Student: A phenylalanine sits on a target helix, beside a hydrophobic patch that runs toward a strand. How does the binder engage that surface?
The target, a universal stress protein from a Candidatus Rokubacteria bacterium: MLGDAASPTPFGPQEALMTTAASTMPFKRILVPVDGSDHGFHAARTAARLARAFDAKLTLLTVYDAPSAALGEPNYSAALSQALDHARGLIDEARQAVRDAGGPEPEVEWLGGSPADTIIEVAKDGGYDLIVMGTHGRGRLTAALLGSVSNAVAARAGRPVLVVGDGR
The starting minibinder: DEETVEFYLLRRNKKGKTLRARLVYPKRLFEEILESEEEGEELKEFREMLEKIVEVMEEAEEEEE

In silico complex, binder last:
């Protein structure tokens, strides 16, 4: 009964965590663009698990199609209200996906603009050190936006981009 | 556009290898690792980071299937 009882161990969970986390945890701020697709929600769930594993903060971003100011009122305000309601719904759904995956409570952002440019600008301005995006993996006939956005972000972001696919 | 290196994270199954994820990494950041005075330690840390990503994704696939 004396085998493991006398073994020296680290001074406790805090010291073990500090040793493990500090030397191998390169990601601190993870950005997840969400577009309402199943692959986008899959990417959000993956990012949630990564954020927990790397002890990182997580931000969900949706980029909505901002209406043209040339519409004038009341059409401009109506179109904007619809876009914001949709963005809110997407973010709420993504937040639930993150909770279900055991991730930290995410920060949330929604912005009007073109998807790739907005994602890149947010990542740079916000100091995000990883972007997690879905790939063109679910049904090759999905909208070209999915493949073109992730490829453009990966080529231009200036920081690591994890493109998550279906492993099948 | 910036030059990148890509790391393919694969899943092996009955039909061969399938792509689990693609990590697109800026080449300049990877070259900083290669040019480091502590290259061996930094490469080990980089490999451990990749392995951790794979581990997380494997756990997620088991839970969602």
């Amino acid at each position: 009964m004396l085998g493991d009882a006398a073994s020296p161990t680290p001074f406790g969970p805090q010291e073990a965590l500090m040793t493990t986390a500090a030397s191998t945890m390169p990601f601190k701020r993870i950005l997840v663009p969400v577009d309402g697709s199943d692959h986008g929600f899959h990417a959000a769930r993956t990012a949630a698990r990564l954020a927990r594993a790397f002890d990182a903060k997580l931000t969900l971003l949706t980029v909505y199609d901002a209406p043209s100011a040339a519409l004038g009122e009341p059409n401009y305000s109506a179109a904007l209200s619809q876009a914001l309601d949709h963005a809110r719904g997407l973010i709420d759904e993504a937040r639930q996906a993150v909770r279900d995956a055991g991730g930290p409570e995410p920060e949330v952002e929604w912005l009007g603009g073109s998807p790739a440019d907005t994602i890149i600008e947010v990542a740079k301005d916000g100091g995000y050190d990883l972007i997690v995006m879905g790939t063109h993996g679910r049904g090759r006939l999905t909208a070209a936006l999915l493949g073109s956005v992730s490829n453009a972000v990966a080529a231009r972001a200036g920081r690591p981009v994890l493109v998550v696919g279906d492993g099948r | 556009d910036e030059e990148t290196v890509e790391f393919y994270l694969l899943r092996r199954n009955k039909k061969g290898k399938t792509l689990r994820a693609r990590l697109v990494y800026p080449k300049r950041l990877f070259e900083e690792i290669l040019e480091s005075e502590e290259e061996g330690e930094e490469l080990k840390e980089f490999r451990e980071m990749l392995e951790k990503i794979v581990e997380v994704m494997e756990e997620a696939e088991e839970e969602e299937e």

Tutor: That is the target's Phe54. Met49, Lys52 and Ile53 of the binder's second helix cover it, and farther along, Glu63 and Glu64 form salt bridges with the target's Arg49 and Arg45. The binder's second strand makes backbone hydrogen bonds with the target's Val161, Val163 and Gly165. All structures and outcomes here are computed, and none has been checked by experiment. Each mutant is built on and compared with the reference, the best design so far.

Student: What do Arg20Glu and Tyr25Val do?

Tutor: They are predicted to diminish binding. Glu20 keeps the backbone bond to the target's Gly165, but Val25 only grazes the target's Pro160, which tyrosine lay against. The binder moves, and its Met57 leaves the target's Val164. Reduced cover of Pro160 may matter, though neither replacement is isolated.

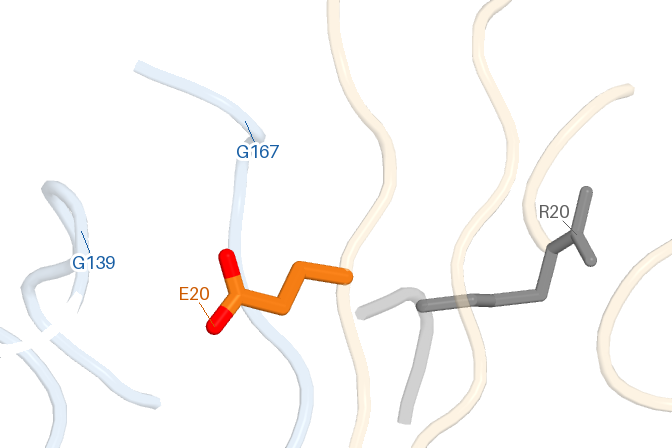
Arg20Glu near the target's Gly139 and Gly167, with the old side chain gray, the new one orange and target residues blue. Only one of the repeated predictions is pictured each time, with dashes for its possible hydrogen bonds; the text follows the consensus of the predictions, so the two can differ.

Student: And Glu2Tyr, Pro26Val and Met49Tyr?

Tutor: That is a large predicted loss, with no reliable placement of the binder. In the reference, Glu2 bonds to the backbone of the target's Ala155, the binder's Pro26 rests on target residues Gly158 to Pro160, and Met49 meets the target's Phe27 and Phe54. Disturbing any of these could be responsible.

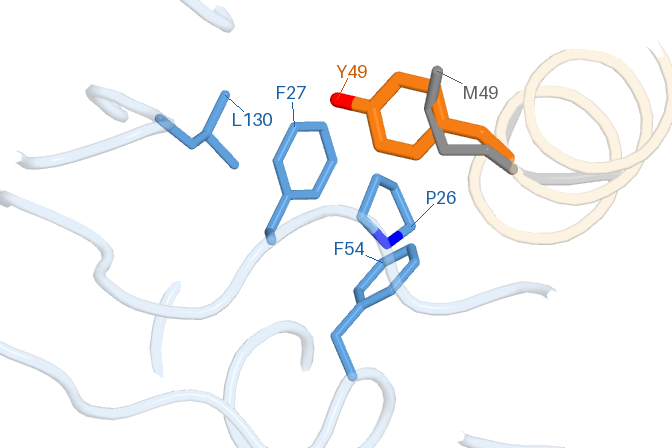
Met49Tyr, laid onto the earlier pose, with the target's Pro26, Phe27, Phe54 and Leu130.

Student: How about Arg20Glu with Met49Lys?

Tutor: This mutant scores below the reference. Glu20 retains its backbone bond and Lys49 still reaches the target's Phe27 and Phe54, but Met57 again loses the target's Val164. A charge probably suits that aromatic patch poorly, although Glu20 could share the blame.

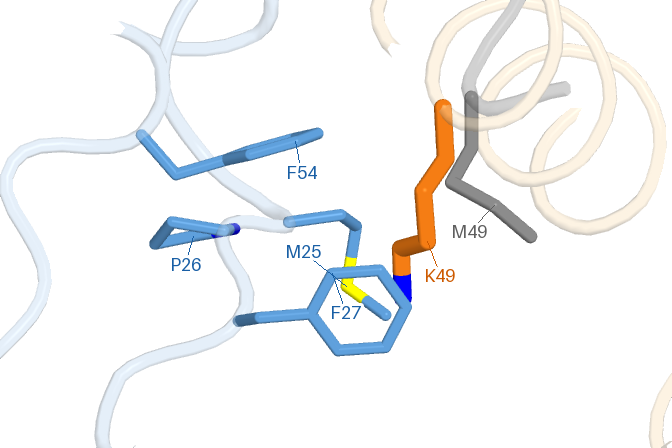
Met49Lys with the target's Met25, Pro26, Phe27 and Phe54.

Student: What about Lys17Arg and Arg22Ile?

Tutor: They are predicted to be neutral. Binder position 22 trades a hydrogen bond to the target's Asn151 for hydrophobic contact with its Leu141, perhaps an even exchange. Neither side chain at position 17 holds on to the target.

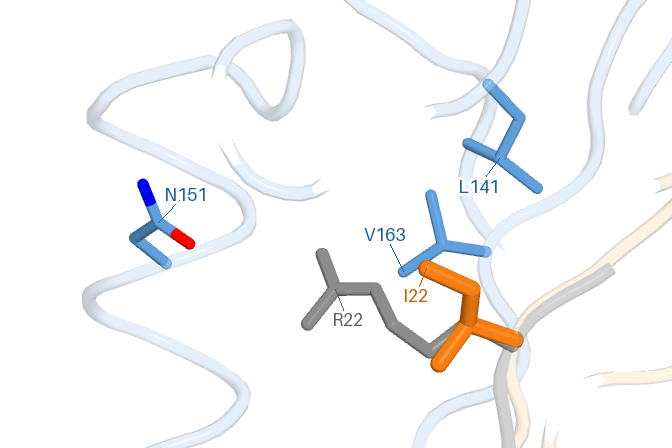
Arg22Ile with the target's Leu141, Asn151 and Val163.

Student: Thr4Leu with Pro26Ile?

Tutor: The pair is predicted to destabilize the complex severely, and its arrangement becomes uncertain. Thr4 only brushed the target's Ala154, whereas the binder's Pro26 fitted against the Gly158 to Pro160 loop. Both mutants lacking that proline fare very badly, suggesting that its compact, rigid ring matters.

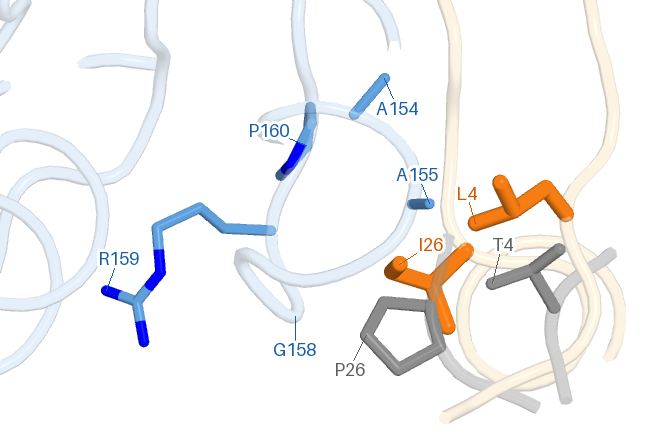
Pro26Ile and Thr4Leu with the target's Ala154, Ala155, Gly158, Arg159 and Pro160.

Student: What happens with Leu9Trp and Leu23Tyr?

Tutor: They are predicted to be deleterious. Trp9, like the leucine, hardly reaches the target's Leu162. Tyr23 keeps contact with Leu162 and adds the target's Pro160, while the binder repositions and gains hydrogen bonds elsewhere. Those additions don't explain the loss, but the bulkier rings may be hard to accommodate.

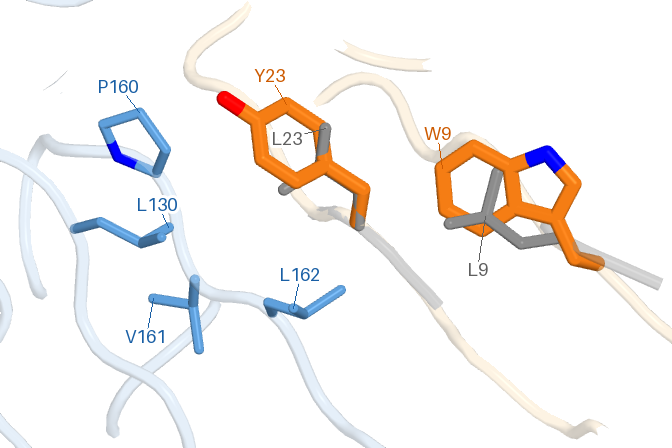
Leu23Tyr and Leu9Trp with the target's Leu130, Pro160, Val161 and Leu162.

Student: And Leu29Met with Ala60Val?

Tutor: They are predicted to boost binding, so both enter the reference. Met29 settles against the target's Pro160, which leucine only skimmed. Val60 touches the target's Arg45 as well as Arg49, and the binder's Glu59 gains a salt bridge to Arg49, though Lys52 loses a hydrogen bond. Arginine's hydrocarbon stem can make a good partner for valine, but either replacement could drive the gain.

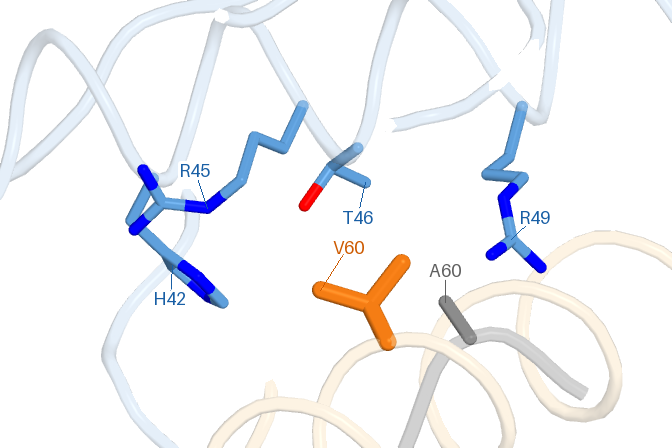
Ala60Val with the target's His42, Arg45, Thr46 and Arg49.

Student: What do Leu23Val and Glu59Gly give?

Tutor: They score far below the reference. The shorter Val23 scarcely reaches the target's Leu162, and Gly59 gives up the salt bridge to its Arg49. Glycine also tends to weaken helices, so both parts of the interface may suffer.

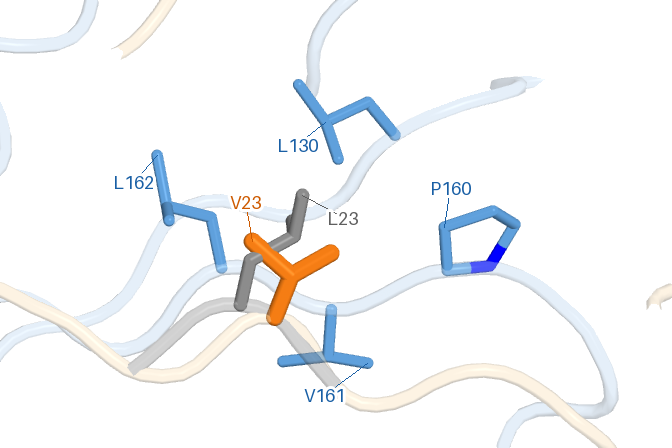
Leu23Val with the target's Leu130, Pro160, Val161 and Leu162.

Student: How does Thr4Leu fare with Glu63Met?

Tutor: It is a predicted gain, and both replacements are carried forward. Leu4 rests against the target's Ala155. Met63 exchanges the Arg49 salt bridge for contact with the target's Arg45 and Ala101, while Glu59 still pairs with Arg49. The binder's helix picks up the target's Thr46 and His42, at the cost of some contact with Phe54 and Val164. Added hydrophobic cover plausibly helps, and Leu4's acceptability here casts more suspicion on the earlier Pro26Ile.

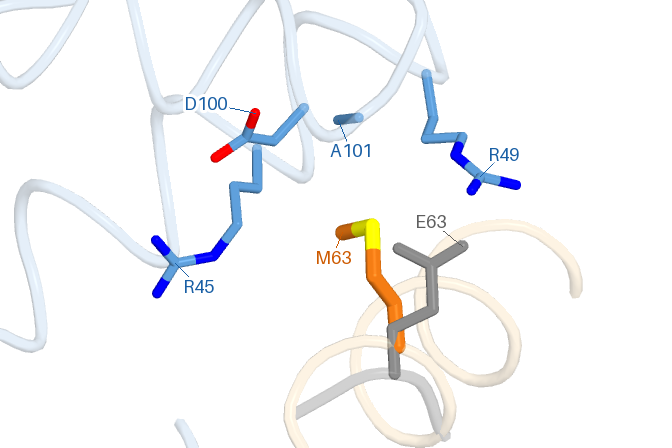
Glu63Met, with the old binder laid onto the new pose, near the target's Arg45, Arg49, Asp100 and Ala101.

Student: What about Leu23Ala and Lys44Trp?

Tutor: They are predicted to diminish binding sharply. Binder position 44 stays clear of the target with either side chain, while Ala23 loses most of leucine's contact with the target's Leu162. A gap between the strands' side chains is the likelier cause, as it could be with valine.

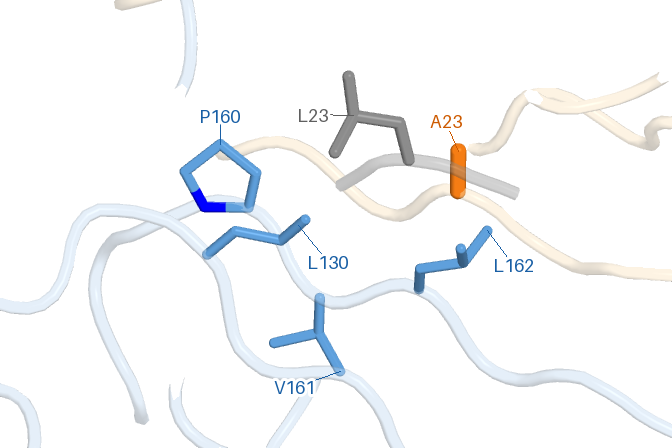
Leu23Ala with the target's Leu130, Pro160, Val161 and Leu162.

Student: And Leu23Trp with Glu59Trp?

Tutor: The predicted loss is large, and no dependable bound structure emerges. Both the leucine against the target's Leu162 and the salt bridge partner of its Arg49 are gone. Smaller and larger side chains at binder position 23 all accompany losses, suggesting a space suited to leucine, though each comes with a second replacement.

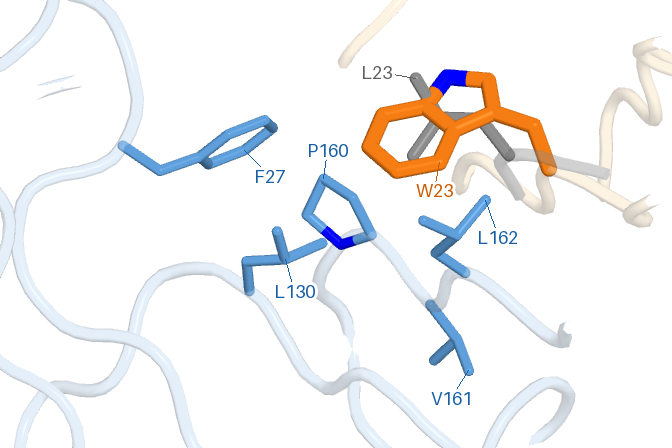
Leu23Trp with the target's Phe27, Leu130, Pro160, Val161 and Leu162.

Student: What is the result for Val24Lys and Phe30His?

Tutor: They are predicted to destabilize the complex. Lys24 keeps valine's contacts, reaches the target's Val163 and bonds to its Asn151, but the binder's Pro26 slips off the target's Gly158. A charge beside the target's Ala154 and Val163 may be costly. His30 makes no lasting target contact, so any effect from it is probably through the binder's fold.

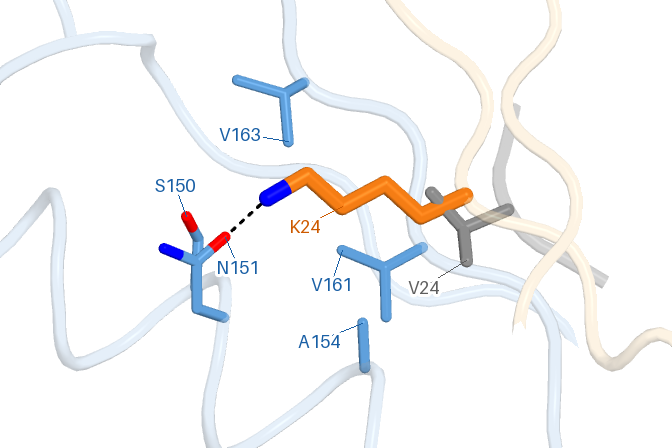
Val24Lys with the target's Ser150, Asn151, Ala154, Val161 and Val163.

Student: Leu43Val and Leu50Phe?

Tutor: This mutant scores below the reference. Neither binder position engages the target before or after, yet the binder moves and its Pro26 loses the target's Pro160. Altered packing inside the binder could be the cause.

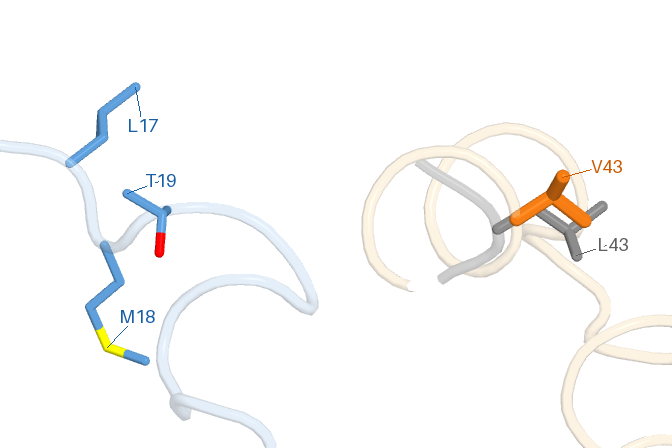
Leu43Val near the target's Leu17, Met18 and Thr19.

Student: How about Glu45Phe with Glu61Asp?

Tutor: No real change is predicted, so the reference stands. Binder position 45 switches from the target's Ala21 to its Thr24, and Asp61 drops a faint contact with its His42. Both contacts seem peripheral.

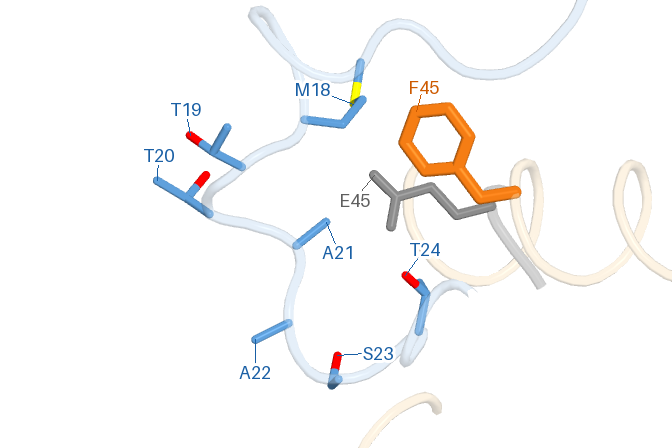
Glu45Phe beside the target's stretch from Met18 to Thr24.

Student: And Arg20His, Tyr25Thr and Glu45Asn?

Tutor: They score level with the reference. His20 keeps the backbone bond to the target's Gly165 and leans on that residue. Thr25 touches the target's Pro160 and Met25, while Asn45 lets go of its Ala21. So tyrosine seems dispensable at binder position 25, perhaps provided Pro160 stays covered.

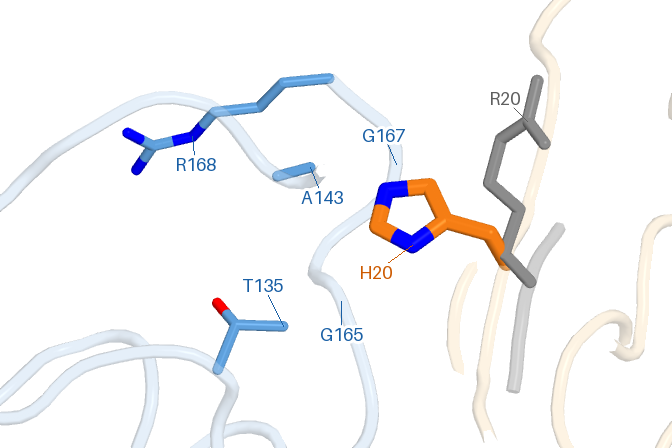
Arg20His with the target's Thr135, Ala143, Gly165, Gly167 and Arg168.

Student: What do Val54His and Glu64Gln do?

Tutor: They are predicted to be deleterious. Gln64 retains a hydrogen bond to the target's His42 but loses the salt bridge to its Arg45. The binder's helix slides, regaining the target's Phe54 and Val164, while Met63 leaves Arg45. The missing charge is a plausible cause, though the binder's His54, which stays off the target, could disturb the fold.

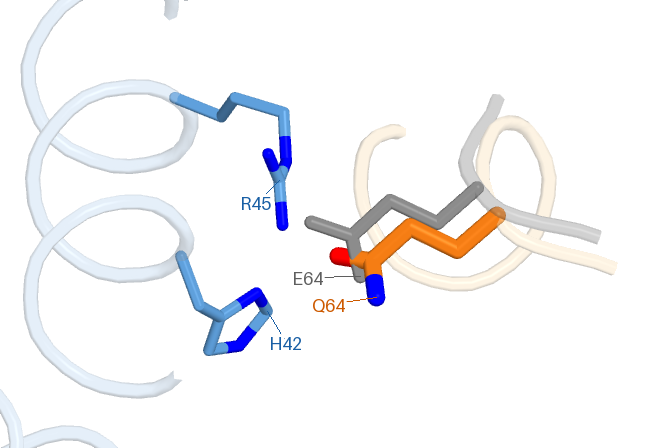
Glu64Gln with the target's His42 and Arg45.

Student: What about Lys44Met, Glu45Met and Arg47Tyr?

Tutor: The set is predicted to be neutral and is not kept. Met45 touches the target's Thr24 instead of its Ala21, and the other two positions remain out of contact. This stretch of binder helix appears tolerant of varied chemistry.

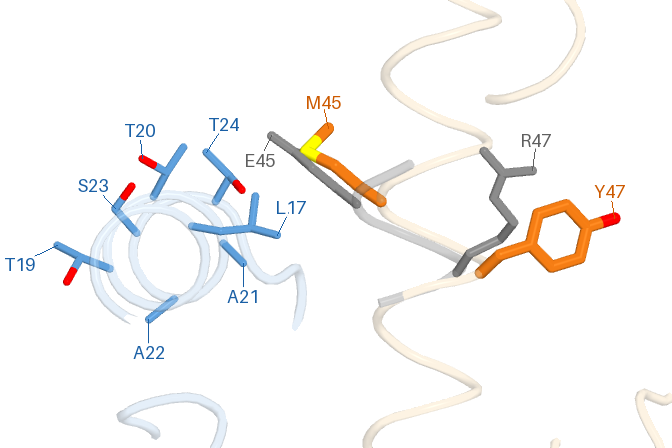
Glu45Met and Arg47Tyr near the target's Leu17 and Thr19 to Thr24.

Student: And Arg20Glu, Arg22Ile and Val24Phe?

Tutor: Together they are predicted to boost binding, and they join the reference. Phe24 extends beyond valine's contact with the target's Ala154 to its Ala143, Leu146 and Val163. Ile22 gives up the target's Asn151 for its Leu141 and Thr142. Glu20 forms a salt bridge with the target's Arg168 and a hydrogen bond to the Leu141 backbone. The strand pairing holds, and the binder's Tyr8 gains a bond to the target's Ala143 backbone, although its Pro26 leaves Gly158.

Glu20 and Ile22 appear earlier in mutants with no gain, so they may work only in combination, with Phe24 helping to gather the target's loop against the binder. No mutant tests Phe24 alone.

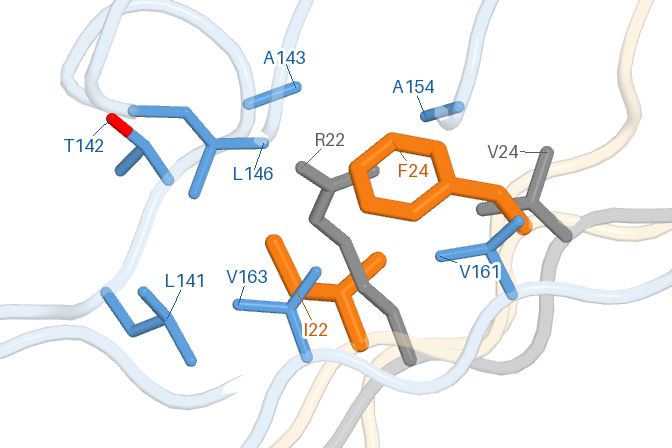
Val24Phe and Arg22Ile with the target's Leu141, Thr142, Ala143, Leu146, Ala154, Val161 and Val163.

Student: Which design is best overall?

Tutor: That one, which scores far above the start and has a confidently predicted interface. It carries Thr4Leu, Arg20Glu, Arg22Ile, Val24Phe, Leu29Met, Ala60Val and Glu63Met.
Its sequence: DEELVEFYLLRRNKKGKTLEAILFYPKRMFEEILESEEEGEELKEFREMLEKIVEVMEEVEEMEE

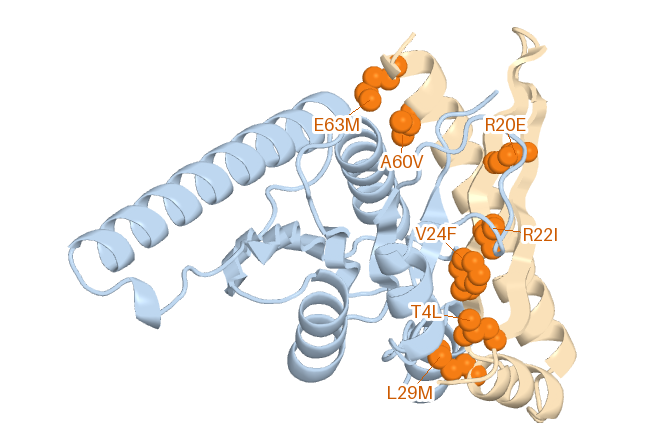
The whole final complex, with the target pale blue, the binder pale orange and side chains that differ from the start as orange spheres.

Student: So what does this target want from a binder?

Tutor: The predictions favor a strand paired with the target's Val161 to Gly165. On the binder, they favor leucine at 23 against the target's Leu162, proline at 26 and methionine at 29 against its Pro160, and the combination of Glu20, Ile22 and Phe24 to engage its Arg168 and its loop from Arg140 to Leu146.

Along the binder's helix, they favor hydrophobic Met49, Ile53 and Val56 over the patch formed by the target's Phe27, Leu50 and Phe54. The target's Arg45 and Arg49 appear to suit a mixture, with Val60 and Met63 providing nonpolar contact and Glu59 and Glu64 pairing with their charges.

Since the replacements come in groups, each warning is an inference. The predictions argue against resizing the binder's Leu23, replacing its Pro26, putting lysine at 24 or 49, removing the acids at 59 and 64, and disturbing hydrophobic residues that may support its own fold.